Designing a nanobody against a Brassica small ubiquitin-related modifier

A lysine on a helix of the target, the small ubiquitin-related modifier (SUMO) of Brassica, meets both aromatic rings and backbone hydrogen bonds from the starting nanobody. All structures and binding outcomes here are computed, not measured.

Target sequence: MVSSSTTISVSCASKKSRSPKPQKKITVKVKTQQGGEEDVYKLGYGTHLNKLMQAYCTKRNLDEGTVRFIFGKKQLKPRSTPAQLKMKEGDVIDIVTDQDGA

Starting binder: QVQLQESGGGLVQPGGSLRLSCAASGFTSDDDWMSWVRQAPGEGREWVSYIGWDFFPPYYADSVKGRFTIARDNVKNTLYLLMDSLKSDDTAVYYCARTPTLSPRRLRTFEGVVWGQGTQVTVSS

Predicted starting complex, target first:
């Protein structure tokens, strides 16, 4: 943290006010492999993808343990970020559920 | 240790507006979900809205969609609920809430939720 708020001391100390560093945001799409409904999220490039996993599963009333999130032929890990995966604007994450694999 | 303190509640006439604030102290975490949950007299708790860190869109219950706006100031560590077009059905105690994860089970059970003290909103003609 450390907002634009500034402590008062003006002595010679070269303290720089730290702005919050905005991170790049990207749009990521989520859809089933059948090409059904498509969910769209916008998130920071350094935001853990567990946010997306939790939001998707909660919106659709799915147990996370029954859902796999696939990007580039690999299952995503909860602490993965768009930056680590080198995702680009509009990239698609595919959903596979246990019901789909029955 | 996380502490949540709500403010901004009050008495308002139908059609009025209020802005609720929630000051969070004792931590910051970009993996948490912050929420507004309300409880009307004699009723169970209802998730009004929740928002993640640097993650969009936020969620709104159908009963408030289009009238309420949630906002999260991650620099000030403060959560807001802007309430417009208030109705008598909006009368409730409004709680600021924090959860480490979001899931269908947590929405049903409120398990693991950290609560503020609540702020009363009364909409009366």
């Amino acid at each position: 943290m450390v907002s634009s708020s500034t402590t008062i001391s003006v002595s010679c100390a070269s303290k720089k006010s730290r702005s919050p560093k905005p991170q790049k945001k990207i749009t990521v799409k989520v859809k089933t492999q059948q090409g059904g409904e498509e969910d769209v999220y916008k998130l920071g490039y350094g935001t853990h993808l567990n946010k997306l996993m939790q939001a998707y599963c909660t919106k659709r009333n799915l147990d996370e343990g029954t859902v796999r999130f696939i990007f580039g032929k690999k299952q995503l890990k909860p602490r993965s970020t768009p930056a680590q995966l080198k995702m680009k604007e509009g990239d698609v994450i595919d959903i596979v559920t246990d019901q789909d694999g029955a | 240790q996380v502490q949540l303190q709500e403010s901004g509640g009050g008495l308002v006439q139908p059609g009025g507006s209020l802005r609720l604030s929630c000051a969070a102290s004792g931590f910051t975490s970009d993996d948490d979900w912050m929420s507004w949950v309300r409880q009307a007299p004699g009723e169970g708790r209802e998730w009004v809205s929740y928002i993640g860190w640097d993650f969009f869109p936020p969620y709104y219950a159908d009963s408030v969609k289009g009238r309420f706006t949630i906002a999260r100031d991650n620099v000030k560590n403060t959560l807001y609920l802007l309430m417009d077009s208030l109705k008598s059905d909006d009368t409730a105690v409004y709680y600021c809430a924090r959860t480490p994860t979001l899931s269908p089970r947590r929405l049903r059970t409120f398990e693991g939720v950290v609560w503020g003290q609540g702020t009363q909103v009364t909409v009366s003609s």

That lysine is target K51. Numbering runs sequentially along each chain and follows no antibody scheme. Each candidate carries substitutions in the template, meaning the best binder so far.

1. Q: W33T/F55S replaces two binder aromatics. W33 in CDR1 rests on target K51 and A55 and hydrogen-bonds to Q54, while F55 in CDR2 nestles among target Y41, L43, K51, L52 and A55. Is this candidate predicted to bind worse than the template?
A: Yes, far worse, and no reliable bound arrangement emerges. Small polar side chains probably leave this largely nonpolar patch uncovered, though the two effects cannot be separated. The template stays.

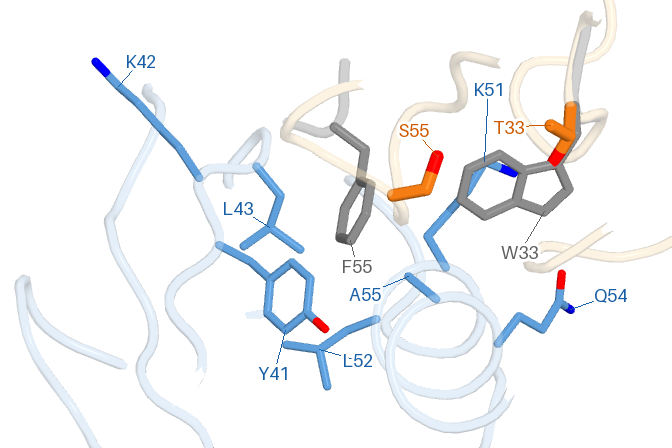
W33T/F55S is overlaid on the template's pose near target Y41, K51, Q54 and A55, with old side chains gray, new ones orange and target residues blue. Only one of the repeated predictions is pictured each time, with dashes for its possible hydrogen bonds; the discussion ignores those that don't recur across predictions.

2. Q: R108S shortens a CDR3 arginine that only grazes target N61. What does it do to predicted affinity?
A: It reduces it sharply, leaving the binder's placement uncertain, and is dropped. So faint a contact does not explain the loss. The arginine may help shape CDR3.

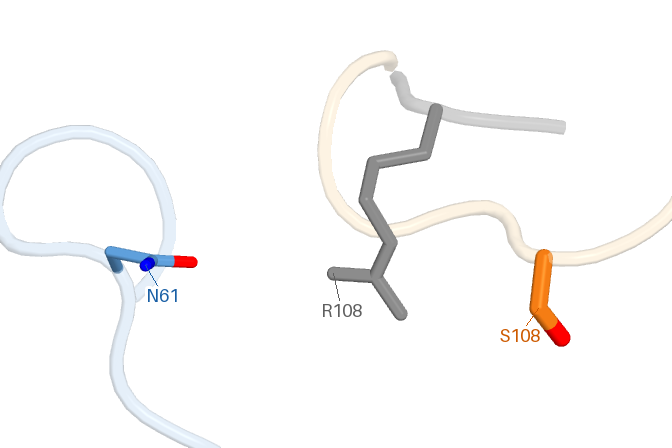
R108S is overlaid on the template's pose beside target N61.

3. Q: W53N/R108Q changes W53 in CDR2, which brushes target T47 and K51, along with the arginine near target N61. Would you expect it to loosen the binder's hold?
A: Yes, the modelled hold loosens greatly, with no dependable pose, and the template stays. Since replacing binder R108 with serine is costly alone, losing the arginine may be enough here too.

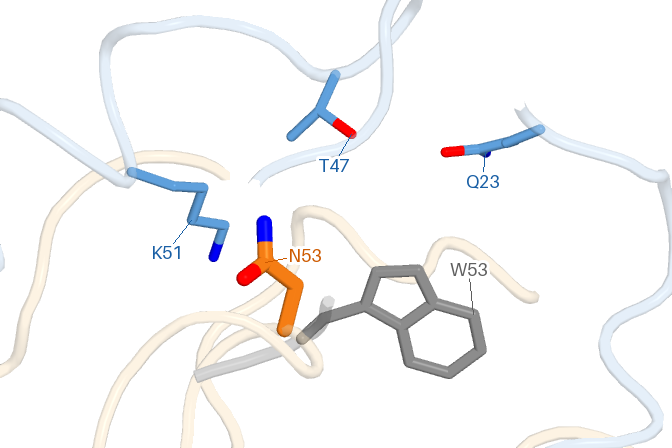
W53N is shown with target Q23, T47 and K51.

4. Q: Suppose Y50H/F55Q is introduced into CDR2, where Y50 lightly touches target T58 and F55 fills the patch between target Y41 and the helix. What happens to binding?
A: It is predicted to weaken greatly. No convincing complex forms, and the template stays. Glutamine is probably a poor stand-in for the nonpolar ring, although Y50H may contribute.

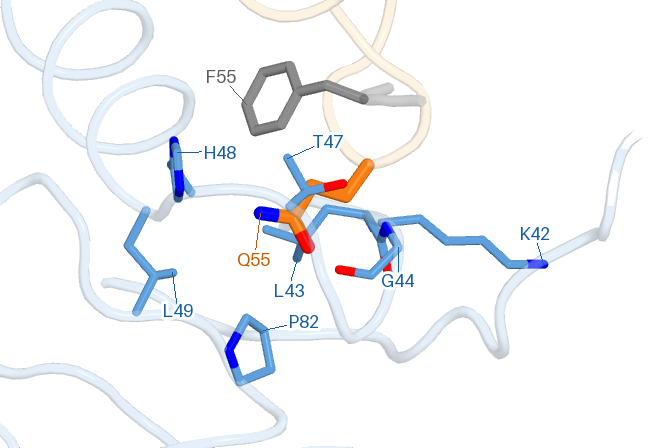
F55Q is overlaid on the template's pose, with target K42, L43, G44 and T47 among the residues drawn.

5. Q: W53M/L102A alters the tryptophan near target T47 and K51, plus a CDR3 leucine that lies against target T58 and makes a backbone hydrogen bond with Q54. Is the result a worse binder than the template in the prediction?
A: Yes, much worse, and it is set aside without a settled pose. Alanine could keep a backbone bond but offers little packing surface, which may matter. Neither substitution is isolated.

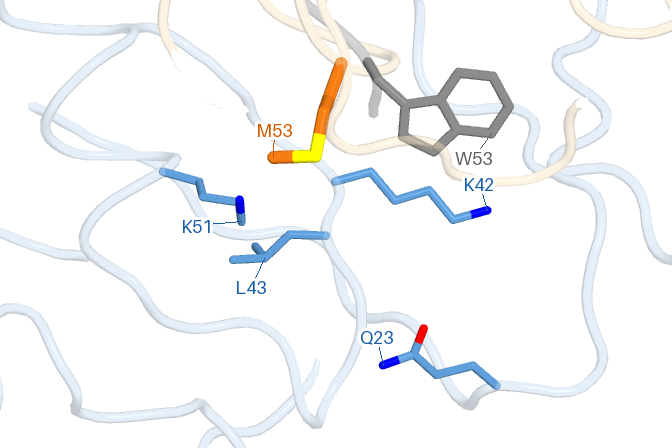
W53M is shown with target Q23, K42, L43 and K51.

6. Q: D30W/W33T changes CDR1, where D30 has a backbone hydrogen bond with target K51, and W33 touches target K51, Q54 and A55. What does this do to computed affinity?
A: It reduces it steeply, no trustworthy pose remains, and the template stays. Both candidates carrying W33T fare badly, suggesting that the tryptophan's mix of packing and hydrogen bonding matters, but each includes another substitution.

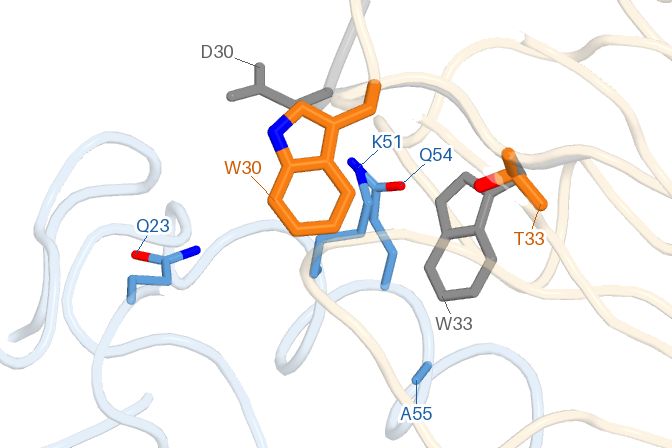
D30W/W33T is overlaid on the template's pose near target Q23, K51, Q54 and A55.

7. Q: F55W enlarges the binder ring that sits among target Y41, L43, K51, L52 and A55. Would you expect the hold to loosen?
A: Yes, the predicted hold is far looser, so phenylalanine stays. Tryptophan touches the same residues, while binder V75 gains packing against target R18 and binder L102 a backbone hydrogen bond with target T58. These contacts do not account for the drop. The larger ring may simply fit less comfortably.

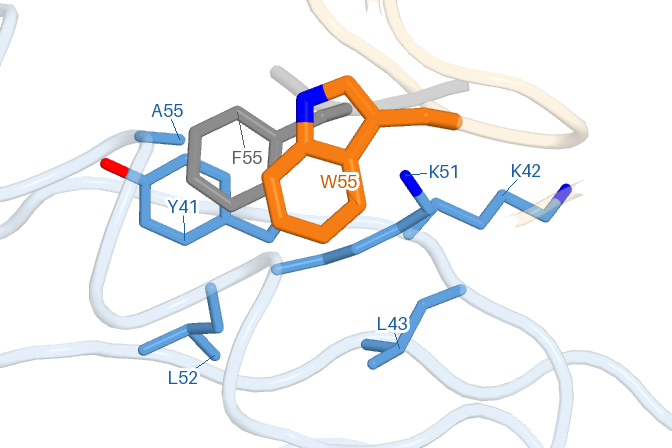
F55W is shown among target Y41, L43, K51, L52 and A55.

8. Q: Suppose Y50T is made alone, replacing the CDR2 tyrosine that just reaches target T58. What happens to binding?
A: It is expected to weaken severely, with no clear docking position, and the template stays. The slight contact offers little explanation. A small, beta-branched residue may support neighboring binder side chains poorly.

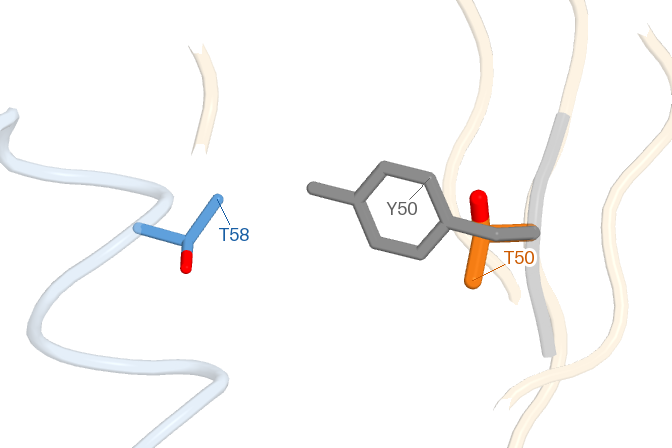
Y50T is overlaid on the template's pose near target T58.

9. Q: W53Q puts a polar amide in place of the CDR2 ring that skims target T47 and K51. Is this candidate predicted to bind worse than the template?
A: No, it is predicted to bind better, and it becomes the template. Q53 still only skims those residues, but binder D31 now lies against target H48 and forms a salt bridge with target R79. The benefit may be indirect, with reduced bulk letting CDR1 settle closer.

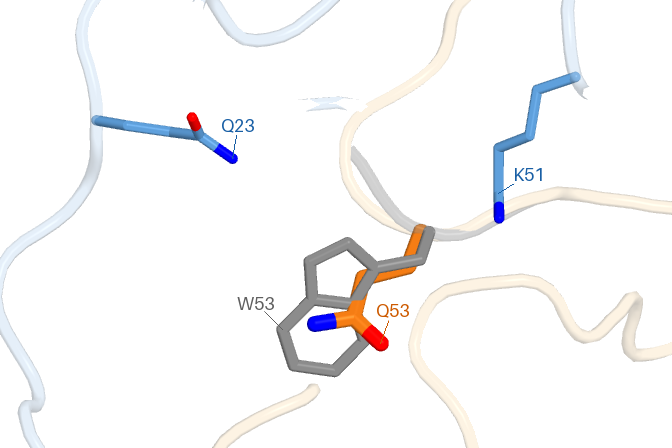
W53Q is shown with target Q23 and K51.

10. Q: F55W/P104W enlarges both the CDR2 ring beside target Y41 and K51 and a CDR3 proline resting on target C57, T58 and N61. What does it do to predicted affinity?
A: It reduces it heavily, and no reliable pose is found. The W53Q template stays. F55W is harmful alone in the starting binder and could suffice here, so the effect of P104W is unknown.

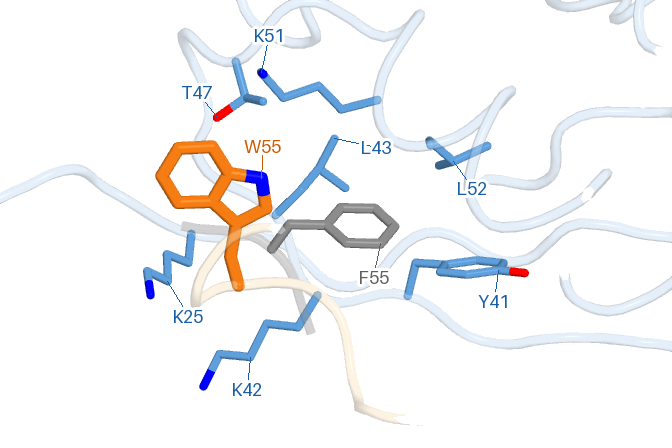
F55W is shown with target K25, Y41, L43, K51 and L52.

11. Q: F56W/T101H changes two loops. F56 in CDR2 leans on target K25 and pairs backbone to backbone with K42, while T101 in CDR3 contacts target Q54. Would you expect the hold to loosen?
A: No, the modelled hold tightens, and both substitutions join W53Q in the template. W56 keeps the old contacts and adds packing against target K42 and L43. H101 stays against target Q54 and hydrogen-bonds to both Q54 and E64, though binder D31 loses its packing with target H48. A broader ring along the strand and a longer polar reach toward the helices could each help, but neither can take sole credit.

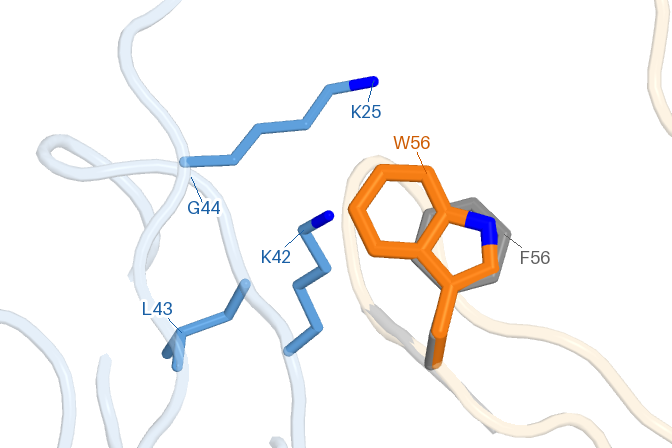
F56W is shown with target K25, K42, L43 and G44.

12. Q: Suppose D31Y replaces the CDR1 aspartate that now hydrogen-bonds to target H48 and forms salt bridges with K51 and R79. What happens to binding?
A: It is predicted to weaken drastically, without a credible bound pose, so aspartate stays. This basic corner of the target probably favors a compact negative charge, which the bulky, neutral tyrosine cannot supply.

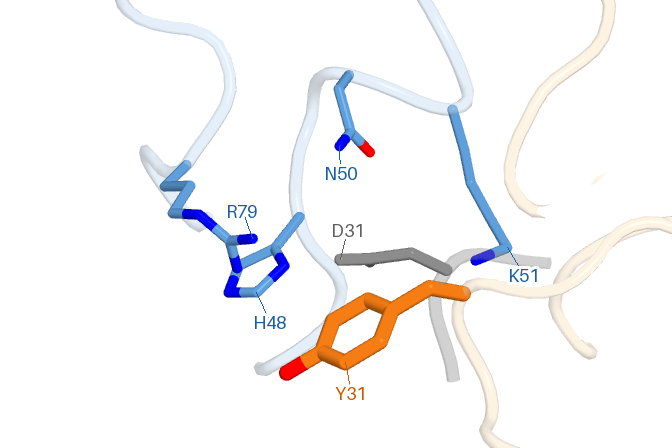
D31Y is overlaid on the template's pose near target H48, N50, K51 and R79.

13. Q: W56Q/P57R alters neighbors in CDR2. W56 covers target K25, K42 and L43, and P57 sits against target Y41. Is the candidate a worse binder than the template in the prediction?
A: Yes, far worse, with its placement unresolved, and the template stays. Two flexible polar residues probably sacrifice ring packing and may unsettle the backbone pairing with target K42. Their separate shares are unknown.

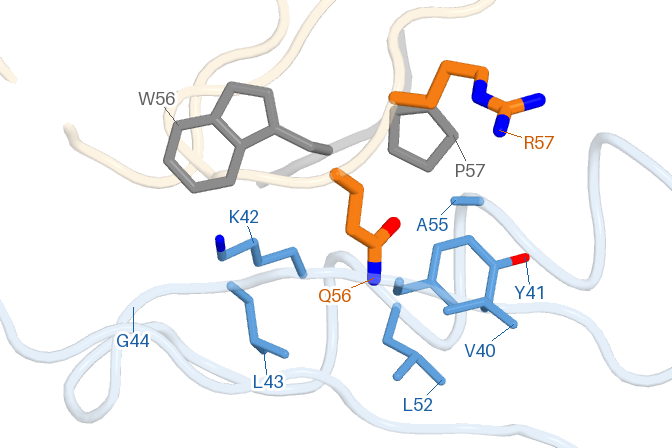
W56Q/P57R is overlaid on the template's pose along target V40, Y41, K42, L43 and G44.

14. Q: D32G/L107G removes a CDR1 side chain that grazes target K51 and a CDR3 side chain that presses on target T58. What does this do to computed affinity?
A: It reduces it greatly, no firm pose emerges, and the pair is discarded. Lost leucine packing, extra loop flexibility from the glycines, or both could be responsible.

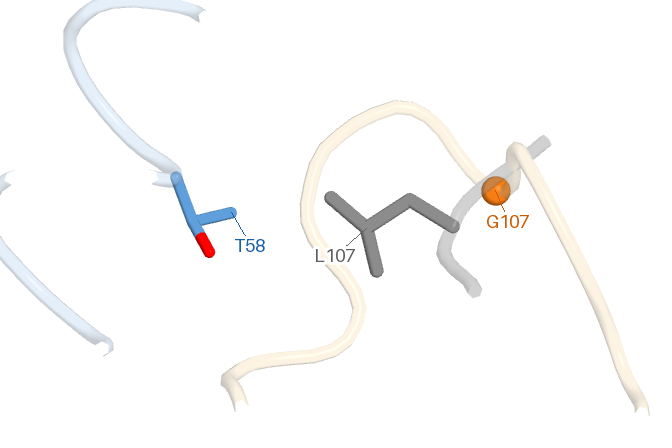
L107G is overlaid on the template's pose beside target T58.

15. Q: Y50F/P57L takes the hydroxyl off the binder tyrosine near target T58 and replaces the proline lying against target Y41. Would you expect the hold to loosen?
A: Yes, the predicted hold loosens a great deal, and the template stays. L57 still meets target Y41, while F50 has no consistent target contact. Binder L102 gains a backbone hydrogen bond with target T58, but binder D31 loses its hydrogen bond to target H48. Losing proline's rigidity may disturb CDR2, though these modest contact changes leave the cause open.

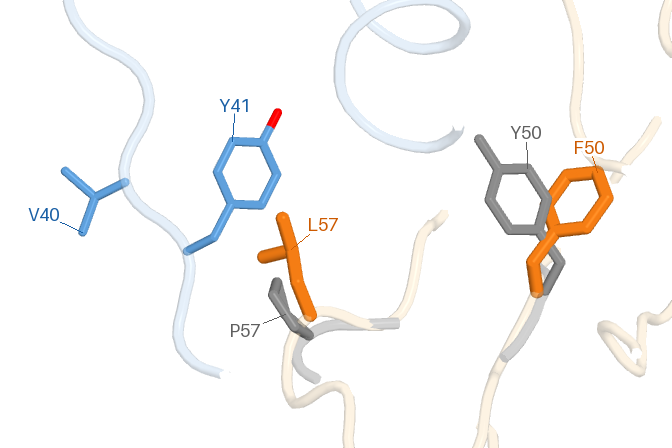
Y50F/P57L is shown near target V40 and Y41, with the template overlaid on the candidate's pose.

16. Q: Suppose D32N/D54Q neutralizes two binder aspartates. D32 scarcely reaches target K51, while D54 in CDR2 hydrogen-bonds to target Q23 and pairs backbones with G44. What happens to binding?
A: It is expected to be much weaker, with no well-defined complex, and the template stays. Removing negative charge plausibly reduces attraction to this lysine-rich surface, but neither substitution is tested alone.

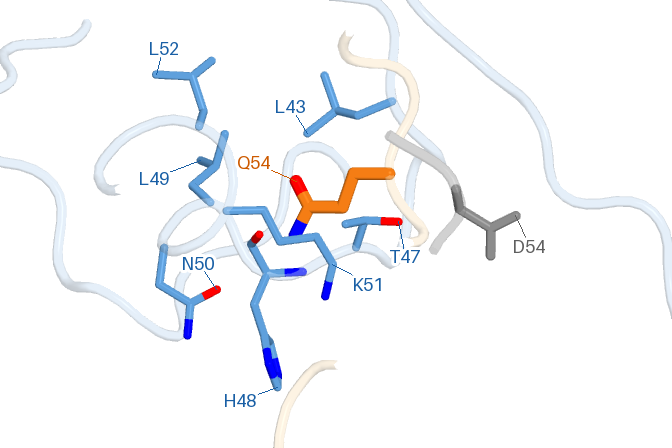
D54Q is overlaid on the template's pose, with target L43, T47, H48 and K51 among the residues drawn.

17. Q: S103G strips the side chain from a CDR3 serine that has a backbone hydrogen bond with target T58. Is this candidate predicted to bind worse than the template?
A: Yes, far worse, and it cannot be placed with confidence, so serine stays. A backbone bond might survive the change, so that contact alone is no clear explanation. Glycine may make the loop too mobile to present its contacts.

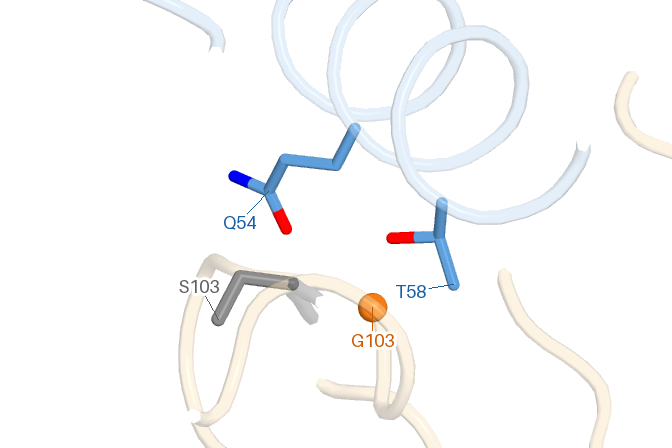
S103G is overlaid on the template's pose near target Q54 and T58.

18. Q: Y50L swaps the CDR2 tyrosine that brushes target T58 for leucine. What does it do to predicted affinity?
A: It leaves it about the same, and the template is kept. L50 makes no lasting target contact, and the pose shifts. An aromatic ring is apparently not essential here. Leucine may supply nonpolar bulk that threonine lacks, although the two are tested in different templates.

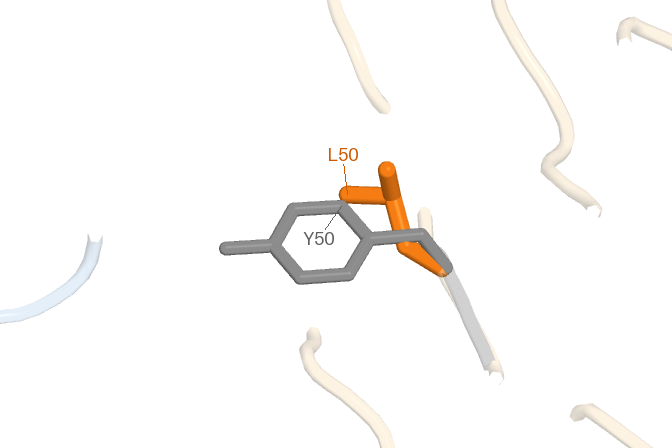
Y50L is shown with the template overlaid on the candidate's pose and no target residue close enough to draw.

The best design overall is W53Q/F56W/T101H, which has a confidently modelled interface and is predicted to bind better than the starting nanobody.

Final binder: QVQLQESGGGLVQPGGSLRLSCAASGFTSDDDWMSWVRQAPGEGREWVSYIGQDFWPPYYADSVKGRFTIARDNVKNTLYLLMDSLKSDDTAVYYCARTPHLSPRRLRTFEGVVWGQGTQVTVSS

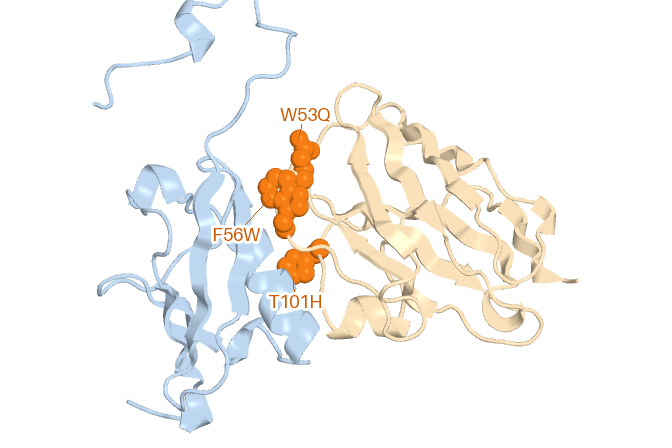
The whole final complex shows the target in pale blue and the binder in pale orange, with the W53Q, F56W and T101H side chains as orange spheres.

The predictions favor a binder that lays rings across the target's strand and helix. Binder position 55 suits phenylalanine, set among target Y41, K51, L52 and A55, and even tryptophan is a poor replacement. Around it, binder W33 meets target K51 and Q54, binder W56 covers target K25, K42 and L43, and binder P57 rests on target Y41. The backbones of binder D54 and W56 pair with the target strand. Support for these surrounding side chains comes from contacts and paired substitutions only.

Toward the edges, the predictions favor aspartate at binder position 31, facing target H48, K51 and R79, and glutamine over tryptophan at binder position 53. In CDR3, H101, favored together with W56, offers hydrogen bonds to target Q54 and E64, while binder L102, S103, P104 and L107 gather around target T58.

The changes to avoid, by these predictions, are trading the central rings for polar side chains, removing acidic residues that face the basic surface, and putting glycine into the contacting stretch of CDR3. Light contact does not make a position free to change: the binder fares best with arginine at 108, and tolerates leucine but not threonine in place of Y50.